The target is a Roadblock/LC7 domain-containing protein from Trichomonas vaginalis: MSDIDAVLKNFGAQPGVIGSMVLKLNGQTVKSTFSDQETLKYAGLITEFVRKAKSSLENTLVSSPLNVIRIRSHKNEIIITPDNDYLLVVVQDASASP

Our starting binder is an antibody Fv: VH: EVQLQQSGPELVRPGASMKISCKASGYTFTNYRMNWVKQSHGKNLEWIGLIHSNGYGISYNQKFKGKATLTVDKSSSTAYMELLSLTSEDSAVYYCAREGVSFDGPRRIDYWGQGTTLTVSS VL: QAVVTQESALTTSPGETVTLTCRSSTGAVADRYYVNWVQEKPDHLFTGLIGGDNSRIPGVPARFSGSLIGDKAALTITGAQTEDEAIYFCALVYKKRAVFGGGTKLTVL

Structure prediction before any mutation:
């Protein structure tokens, strides 16, 4: 079991986690717990969203690095954590406790 | 057409173990979770647990930890539940039930297997 | 965890509207749960009716609808038919867990 596969399995064990994926910043999928169709669709959308978020932060006087993006909608939450050239994406129930 | 075909009825002795199968057809097996449900006395439903057919996710009702083990075989589109150390209290009808979960879609328990009757005779 | 309560039995007549309810001991159902409704007919025939977004499962007649009323979930059958005589369960889904109610036996006379 690869280090990435073990990470995704560990998230999958958490009660509120719906699924997760690891992406490269160029939109390439490294690993995903979602269907191929959903992974392809959202890999592109998420990487573009992250690029815009990083650009927006660079345009502020604070110029802080992007550590995490948390998007909460009706009962769901998407957590995006950049790590070097990779993005860890976790989708969970909005009421889930860490 | 979505179908969940469960293995047939079983008569087993106390202390034995047994495995119930649930073969799925008519959909992409790895895109769904499979729930397992116990029906006692012909009415009461107890949720046993679920397993995501892609291998990334498993959850048990605390009452059934140590009693039930859930697995999947992706190549045959089959979910399994193994019941251990059987007693007369395990005599029931057991169901698999498909649950749709997606990145941005609703959560639906939609199709059910026909049930597997387990009788544990003393 | 949650105790899920449904009416034990209800009686209606063909053509009438009947509403079944589902309540959680943990508070308002809408706050955290995806509510599912399931029908059991004789010979252990289980069929999903309403999914967690209150939408009908494909193939379910339009007379079945799901809603949230106050702190409860509700299943409404508008214009009940004799074949609707069955046991109806709600299931509250949250954090990869589900809890079933005790079921409502609907009699259509």
């Amino acid at each position: 079991m690869s280090d990435i596969d073990a990470v995704l399995k560990n998230f999958g064990a958490q009660p509120g986690v719906i699924g997760s994926m690891v992406l490269k910043l160029n939109g390439q999928t490294v690993k995903s717990t979602f269907s191929d169709q959903e992974t392809l669709k959202y890999a592109g959308l998420i990487t573009e969203f992250v690029r815009k978020a990083k650009s927006s932060l660079e345009n502020t006087l604070v110029s802080s690095p992007l550590n995490v993006i948390r998007i909460r909608s009706h009962k769901n939450e998407i957590i995006i954590t950049p790590d070097n050239d990779y993005l860890l994406v976790v989708v969970q129930d909005a009421s889930a406790s860490p | 057409e979505v179908q969940l075909q469960q293995s047939g009825p079983e008569l087993v002795r106390p202390g034995a173990s047994m495995k119930i199968s649930c073969k799925a057809s008519g959909y992409t097996f790895t895109n769904y979770r499979m729930n397992w449900v116990k029906q006692s006395h012909g009415k009461n439903l107890e949720w046993i647990g679920l397993i995501h057919s892609n291998g990334y996710g498993i959850s048990y009702n605390q009452k059934f930890k140590g009693k039930a083990t859930l697995t999947v075989d992706k190549s045959s589109s089959t979910a399994y539940m193994e019941l251990l150390s059987l007693t007369s209290e395990d005599s029931a009808v057991y169901y698999c039930a498909r649950e749709g979960v997606s990145f941005d879609g609703p959560r639906r328990i939609d199709y059910w297997g026909q049930g597997t009757t387990l009788t544990v005779s003393s | 965890q949650a105790v899920v309560t449904q009416e034990s039995a209800l009686t209606t007549s063909p053509g009438e509207t009947v509403t079944l309810t589902c309540r959680s001991s943990t508070g308002a159902v809408a706050d955290r749960y995806y509510v599912n409704w399931v029908q059991e007919k004789p010979d252990h025939l289980f069929t999903g009716l309403i999914g967690g977004d209150n939408s009908r499962i494909p193939g379910v007649p339009a007379r079945f609808s799901g809603s949230l009323i106050g702190d409860k979930a509700a299943l409404t059958i508008t214009g009940a038919q004799t074949e609707d005589e069955a046991i109806y369960f709600c299931a509250l889904v949250y954090k990869k867990r589900a809890v079933f109610g005790g079921g409502t036996k609907l009699t259509v006379l």

The site runs across helices, strands and loops. Helices contribute Asp5, Leu8, Lys9, Gly12, Glu38 and Tyr42. Strands supply the hydrophobic Ile18, Met21, Ile78 and Val91, along with the polar Asn76 and Asp93. Loops add Gln14 to Val17, Thr33 to Ser35, Lys75 and Ala96.

Binder residues carry H: or L: for the heavy or light chain, target residues have no prefix, and numbering is sequential along each chain. Every structure here is computed, as is every verdict on whether binding rises, falls or holds. We compare each mutant with the baseline, the best design up to that point.

We begin in CDR-H2 with H:Tyr56Trp, which gives a large predicted loss. The tyrosine hydrogen-bonds to Asp5 and lies against Asp5, Leu8, Lys9 and Thr33. Tryptophan is also aromatic, but it is bulkier and has no hydroxyl, so it may fit this surface poorly. The mutant cannot be placed reliably on the target, which leaves its contacts unknown.

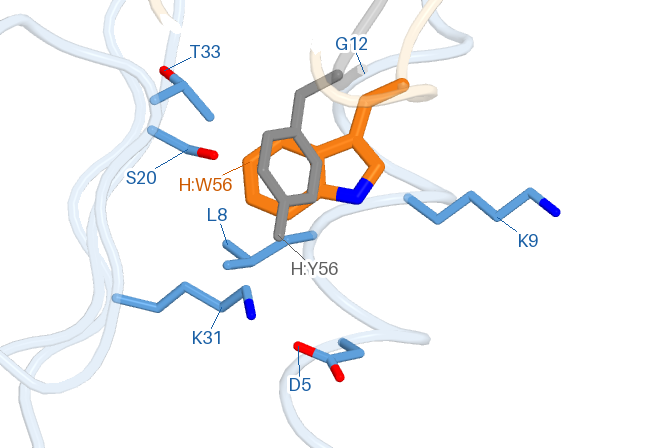
H:Tyr56Trp beside Asp5, Leu8, Lys9 and Thr33, with the old side chain in gray, the new one in orange and target residues in blue. Only one of the repeated predictions is pictured each time, with dashes for its possible hydrogen bonds; a bond that most other predictions lack is treated as absent in the text.

With H:Tyr56Ala, the predicted loss is also large. Alanine removes both the ring that covers Leu8 and Thr33 and the hydroxyl that reaches Asp5. No dependable complex emerges, but a methyl group is presumably too small to fill the space.

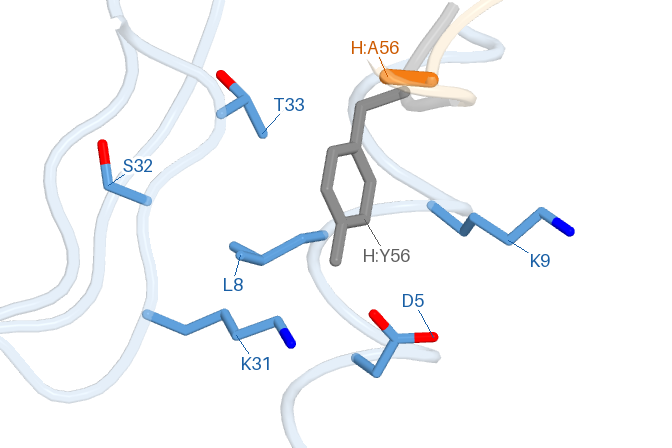
H:Tyr56Ala, laid onto the earlier design's pose, near Asp5, Leu8, Lys9 and Thr33.

H:Tyr56Ile brings another large predicted loss. Isoleucine offers a hydrophobic partner for Leu8, but it is short and branched where tyrosine is long and flat. The binding mode is again uncertain, so we can only infer that hydrophobicity alone is insufficient.

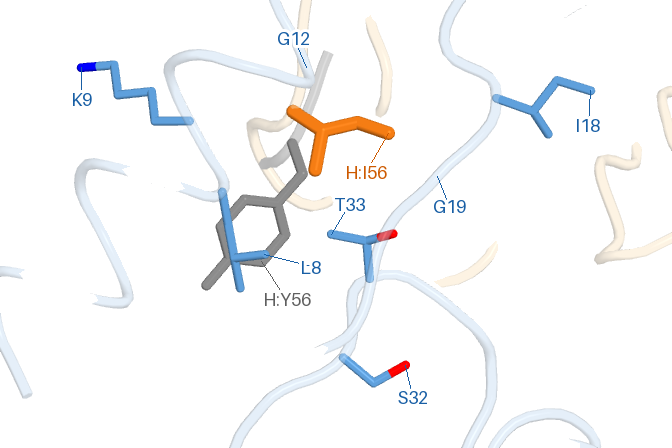
H:Tyr56Ile with Leu8, Lys9, Gly12 and Thr33.

Next comes H:Tyr56Arg, a predicted loss, though a smaller one. Arginine could in principle pair with Asp5, but it would also bring positive charge near Lys9 and give up the ring. Without a trustworthy structure, we cannot tell which effect matters.

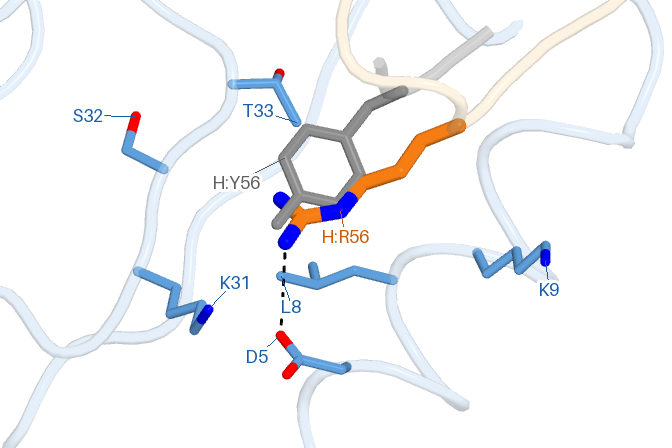
H:Tyr56Arg near Asp5, Leu8, Lys9 and Thr33.

The double mutant H:Arg33Lys + L:Ala30Ile produces a large predicted loss. In the baseline, H:Arg33 of CDR-H1 only grazes Val17 and Ile18, while L:Ala30 of CDR-L1 just brushes Lys75. Such light contacts do not explain the result, and the mutant has no convincing placement. Either replacement could be responsible, or both.

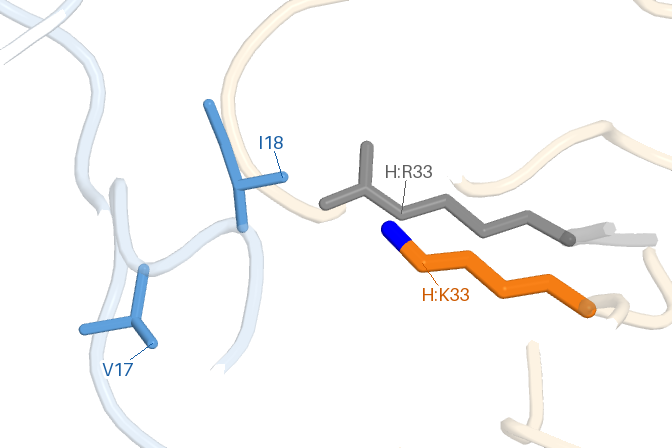
H:Arg33Lys with Val17 and Ile18.

For H:Asn31Arg, also in CDR-H1, the prediction is a large loss. The asparagine makes only glancing contact with Ser35. A long, charged side chain may be hard to accommodate beside that loop, although the modelled complex is too uncertain to show it.

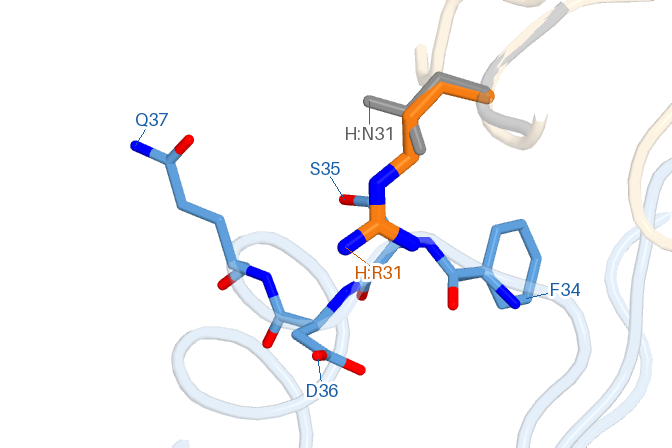
H:Asn31Arg, laid onto the earlier design's pose, beside Phe34, Ser35, Asp36 and Gln37.

Moving to CDR-L3, L:Lys95Leu leaves predicted binding essentially unchanged. The lysine rests on Pro15, Gly16 and Ala96, and its backbone hydrogen-bonds to Asp93. Leucine retains only the packing on Pro15, and neighboring L:Lys96 loses its bond to the Val17 backbone. The positive charge at L:95 therefore seems dispensable, but with nothing gained we keep the lysine.

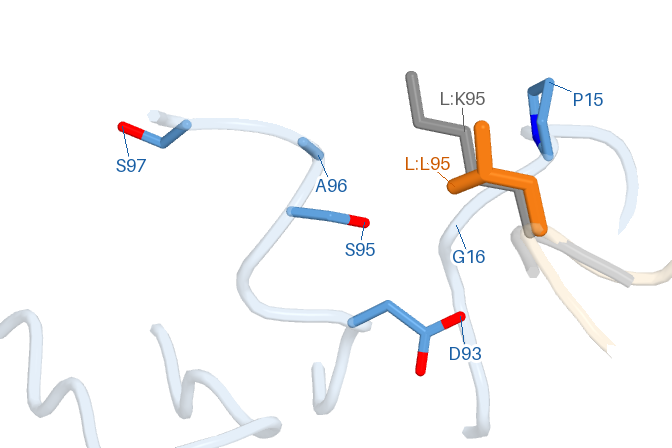
L:Lys95Leu among Pro15, Gly16, Asp93 and Ala96.

In CDR-H3, H:Phe103Ile yields a predicted gain. Phenylalanine sits in a hydrophobic patch formed by Met21, Phe34, Tyr42, Ile46, Ile78 and Val91, with a backbone hydrogen bond to Glu38. Isoleucine gives up Met21, Ile46 and Ile78 but holds the rest, packs against Glu38, and adds a backbone bond to Asn76.

Nearby, the H:Asp104 backbone now bonds to Glu38, L:Tyr34 bonds to the Lys75 backbone, and L:Tyr94 meets Ala96. The smaller side chain may let the loop settle where its backbone finds better partners. This mutant becomes the baseline.

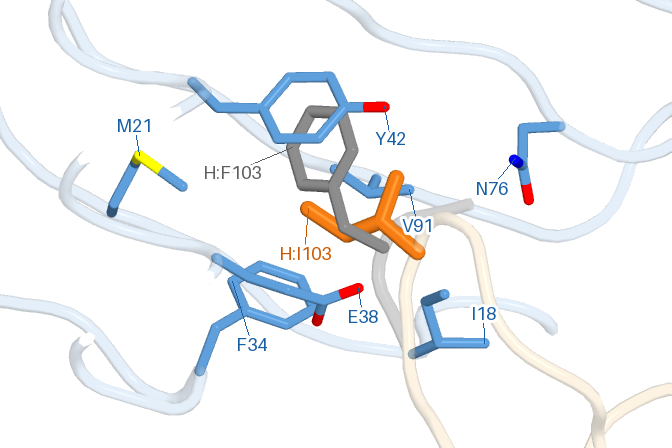
H:Phe103Ile with Met21, Phe34, Glu38, Tyr42, Asn76 and Val91.

L:Tyr34Trp, in CDR-L1, gives a further predicted gain. In the current baseline, the tyrosine lies along Lys75 and hydrogen-bonds to that residue's backbone and to Asp93. Tryptophan keeps the packing without either bond.

Around it, H:Ile103 reaches Ile78, and the backbones of H:Gly105 and L:Ala30 bond to Asn76 and Lys75, respectively. The recently acquired contacts of H:Asp104 and L:Tyr94 disappear. A broad indole plausibly suits the hydrocarbon stem of Lys75, though the benefit may also come from the adjustments around it. We carry the tryptophan forward along with H:Ile103.

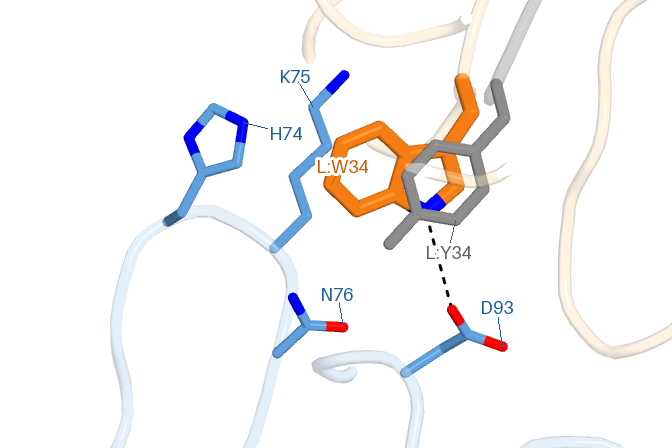
L:Tyr34Trp beside His74, Lys75, Asn76 and Asp93.

Back in CDR-L3, L:Lys96Ile leads to a large predicted loss. This lysine packs against Pro15 and hydrogen-bonds to the backbone of Gly12, Gln14 and Val17. An amino group on a long, flexible arm is well suited to such a cluster of carbonyl oxygens. Isoleucine has no side-chain donor and merely skims Gln14, Gly16 and Val17. H:Gly105 also lets go of Asn76, and L:Lys95 of Pro15, suggesting that this anchor steadies other parts of the interface.

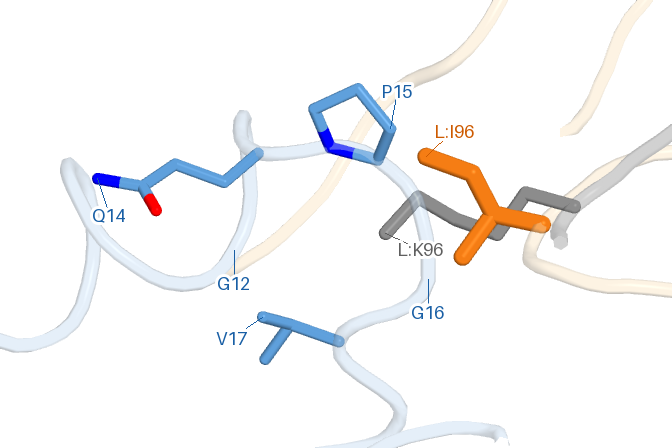
L:Lys96Ile at Gly12, Gln14, Pro15, Gly16 and Val17.

A predicted loss follows from H:Asn31Gly. By now the asparagine packs against Ser35, whereas glycine hardly reaches Thr33, Phe34 or Ser35. H:His52 and H:Asn54 gain contacts with Thr33, and H:Ser102 bonds to Glu38, but L:Lys96 comes off Pro15. The additions evidently fail to compensate. Taken with the arginine mutant, this suggests that a modest side chain fits best here.

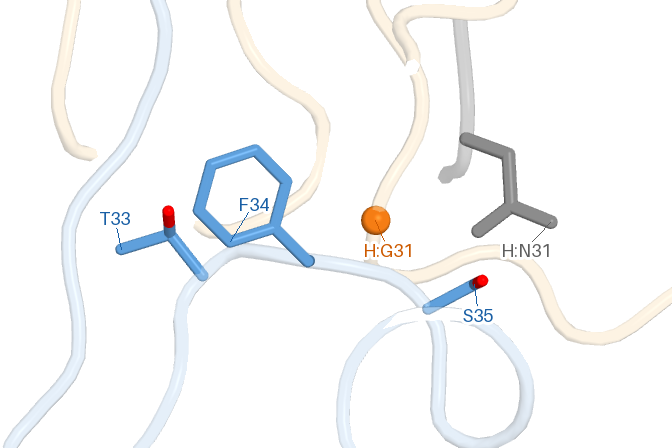
H:Asn31Gly beside Thr33, Phe34 and Ser35.

We return to H:Tyr56Trp on the present baseline, and the result is a predicted loss. This time we can read the contacts. Tryptophan stays against Leu8 and Thr33 but loses the tyrosine's packing on Asp5 and Lys9 and its hydrogen bond to Asp5. The larger ring apparently fits this helix less well.

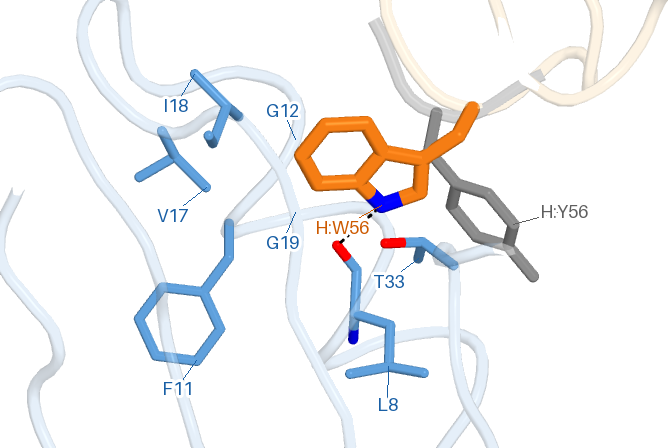
H:Tyr56Trp with Leu8, Gly12, Ile18 and Thr33.

Combining H:Gly57Tyr + H:Val101Phe delivers a predicted gain. In CDR-H2, the glycine scarcely reaches Gly12, while the tyrosine covers Gly12 and Ile18 and hydrogen-bonds to the Ile18 backbone. A target glycine leaves room for a ring to lie close. In CDR-H3, valine touches Ile18, and phenylalanine extends that contact to Phe34. Both rings probably bury hydrophobic surface, but we cannot divide the credit between them.

Elsewhere, H:His52 takes over from H:Asn54 in bonding to the Thr33 backbone, and L:Tyr94 packs against Asp93. H:Tyr56 loses contact with Asp5 altogether, so that hydrogen bond cannot be the whole reason tyrosine is favored there. Both replacements join the baseline.

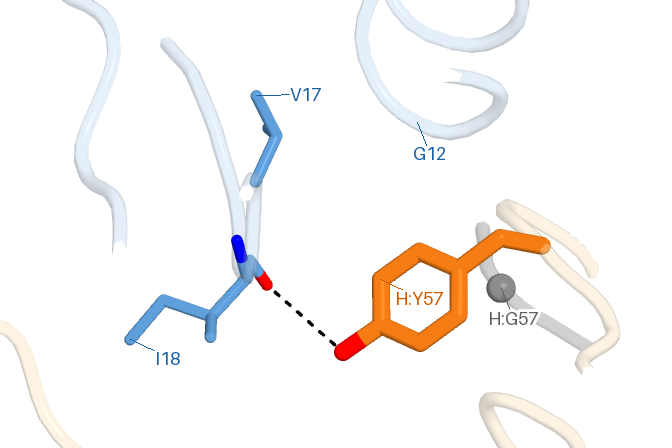
H:Gly57Tyr with Gly12, Val17 and Ile18.

H:Ser102Thr, in CDR-H3, comes out as a large predicted loss. Serine lightly touches Ile18, Glu38 and Asn76, while threonine presses against Glu38. Those contacts do little to explain so large an effect. Perhaps the extra methyl group crowds the loop between H:Phe101 and H:Ile103.

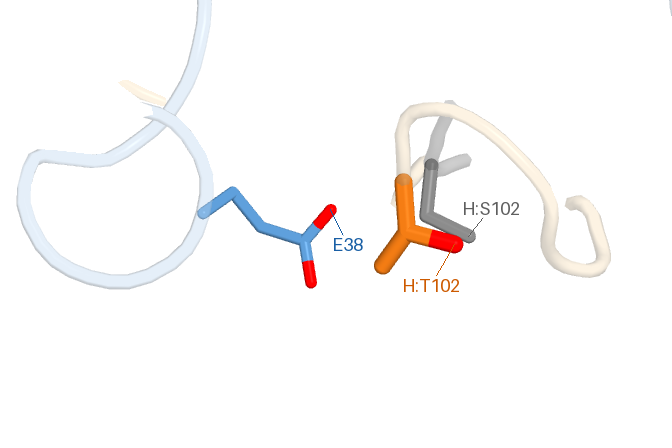
H:Ser102Thr next to Glu38.

For H:Asn31Gly + H:Tyr56Trp, we see a large predicted loss. Glycine again trades packing on Ser35 for faint contact with that loop. Tryptophan lies against Asp5 and Lys9, abandoning the tyrosine's hold on Leu8 and Thr33. New contacts from H:His52 to Thr33 and from H:Ser102 to Glu38 do not rescue the mutant. Each replacement was unfavorable alone on an earlier baseline, so both may contribute.

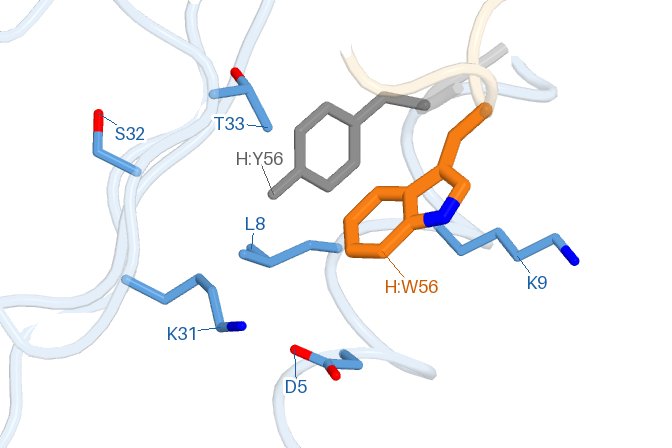
H:Tyr56Trp near Asp5, Leu8, Lys9 and Thr33.

The best design overall is therefore H:Gly57Tyr + H:Val101Phe + H:Phe103Ile + L:Tyr34Trp. It shows a large predicted gain over the start, and its interface is modelled with confidence.

Here is its sequence: VH: EVQLQQSGPELVRPGASMKISCKASGYTFTNYRMNWVKQSHGKNLEWIGLIHSNGYYISYNQKFKGKATLTVDKSSSTAYMELLSLTSEDSAVYYCAREGFSIDGPRRIDYWGQGTTLTVSS VL: QAVVTQESALTTSPGETVTLTCRSSTGAVADRYWVNWVQEKPDHLFTGLIGGDNSRIPGVPARFSGSLIGDKAALTITGAQTEDEAIYFCALVYKKRAVFGGGTKLTVL

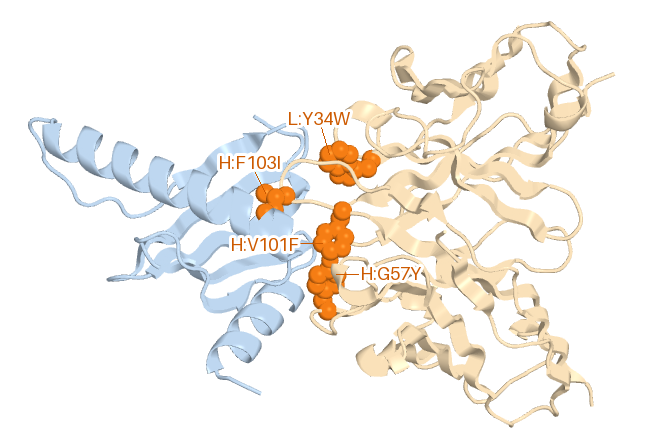
The whole final complex, with the target in pale blue, the binder in pale orange and side chains that differ from the start as orange spheres.

So what does this target want? The predictions favor hydrophobic cover over Ile18, Phe34 and the patch beside them. At H:103, that means compact isoleucine over phenylalanine, with the CDR-H3 backbone bonding to Glu38 and Asn76. Tyrosine at H:57 and phenylalanine at H:101, tested only as a pair, cover Ile18 and its surroundings. At H:56, tyrosine against Leu8 and Thr33 outperforms every alternative tried.

On the light chain, the predictions favor tryptophan at L:34 along Lys75, where the final model also has it bonding to Asp93. They favor lysine at L:96, donating hydrogen bonds to the backbone between Gly12 and Val17, while L:95 tolerates leucine. H:Arg107 keeps its salt bridge to Asp93 in the final design, although it was never varied.

The predictions argue against exchanging the L:96 donor for a hydrophobic side chain, branching H:Ser102 to threonine, replacing H:Asn31 with arginine or glycine, and combining H:Arg33Lys + L:Ala30Ile. Added bulk is favored only in particular places: tryptophan improves predicted binding beside Lys75 and weakens it beside Leu8.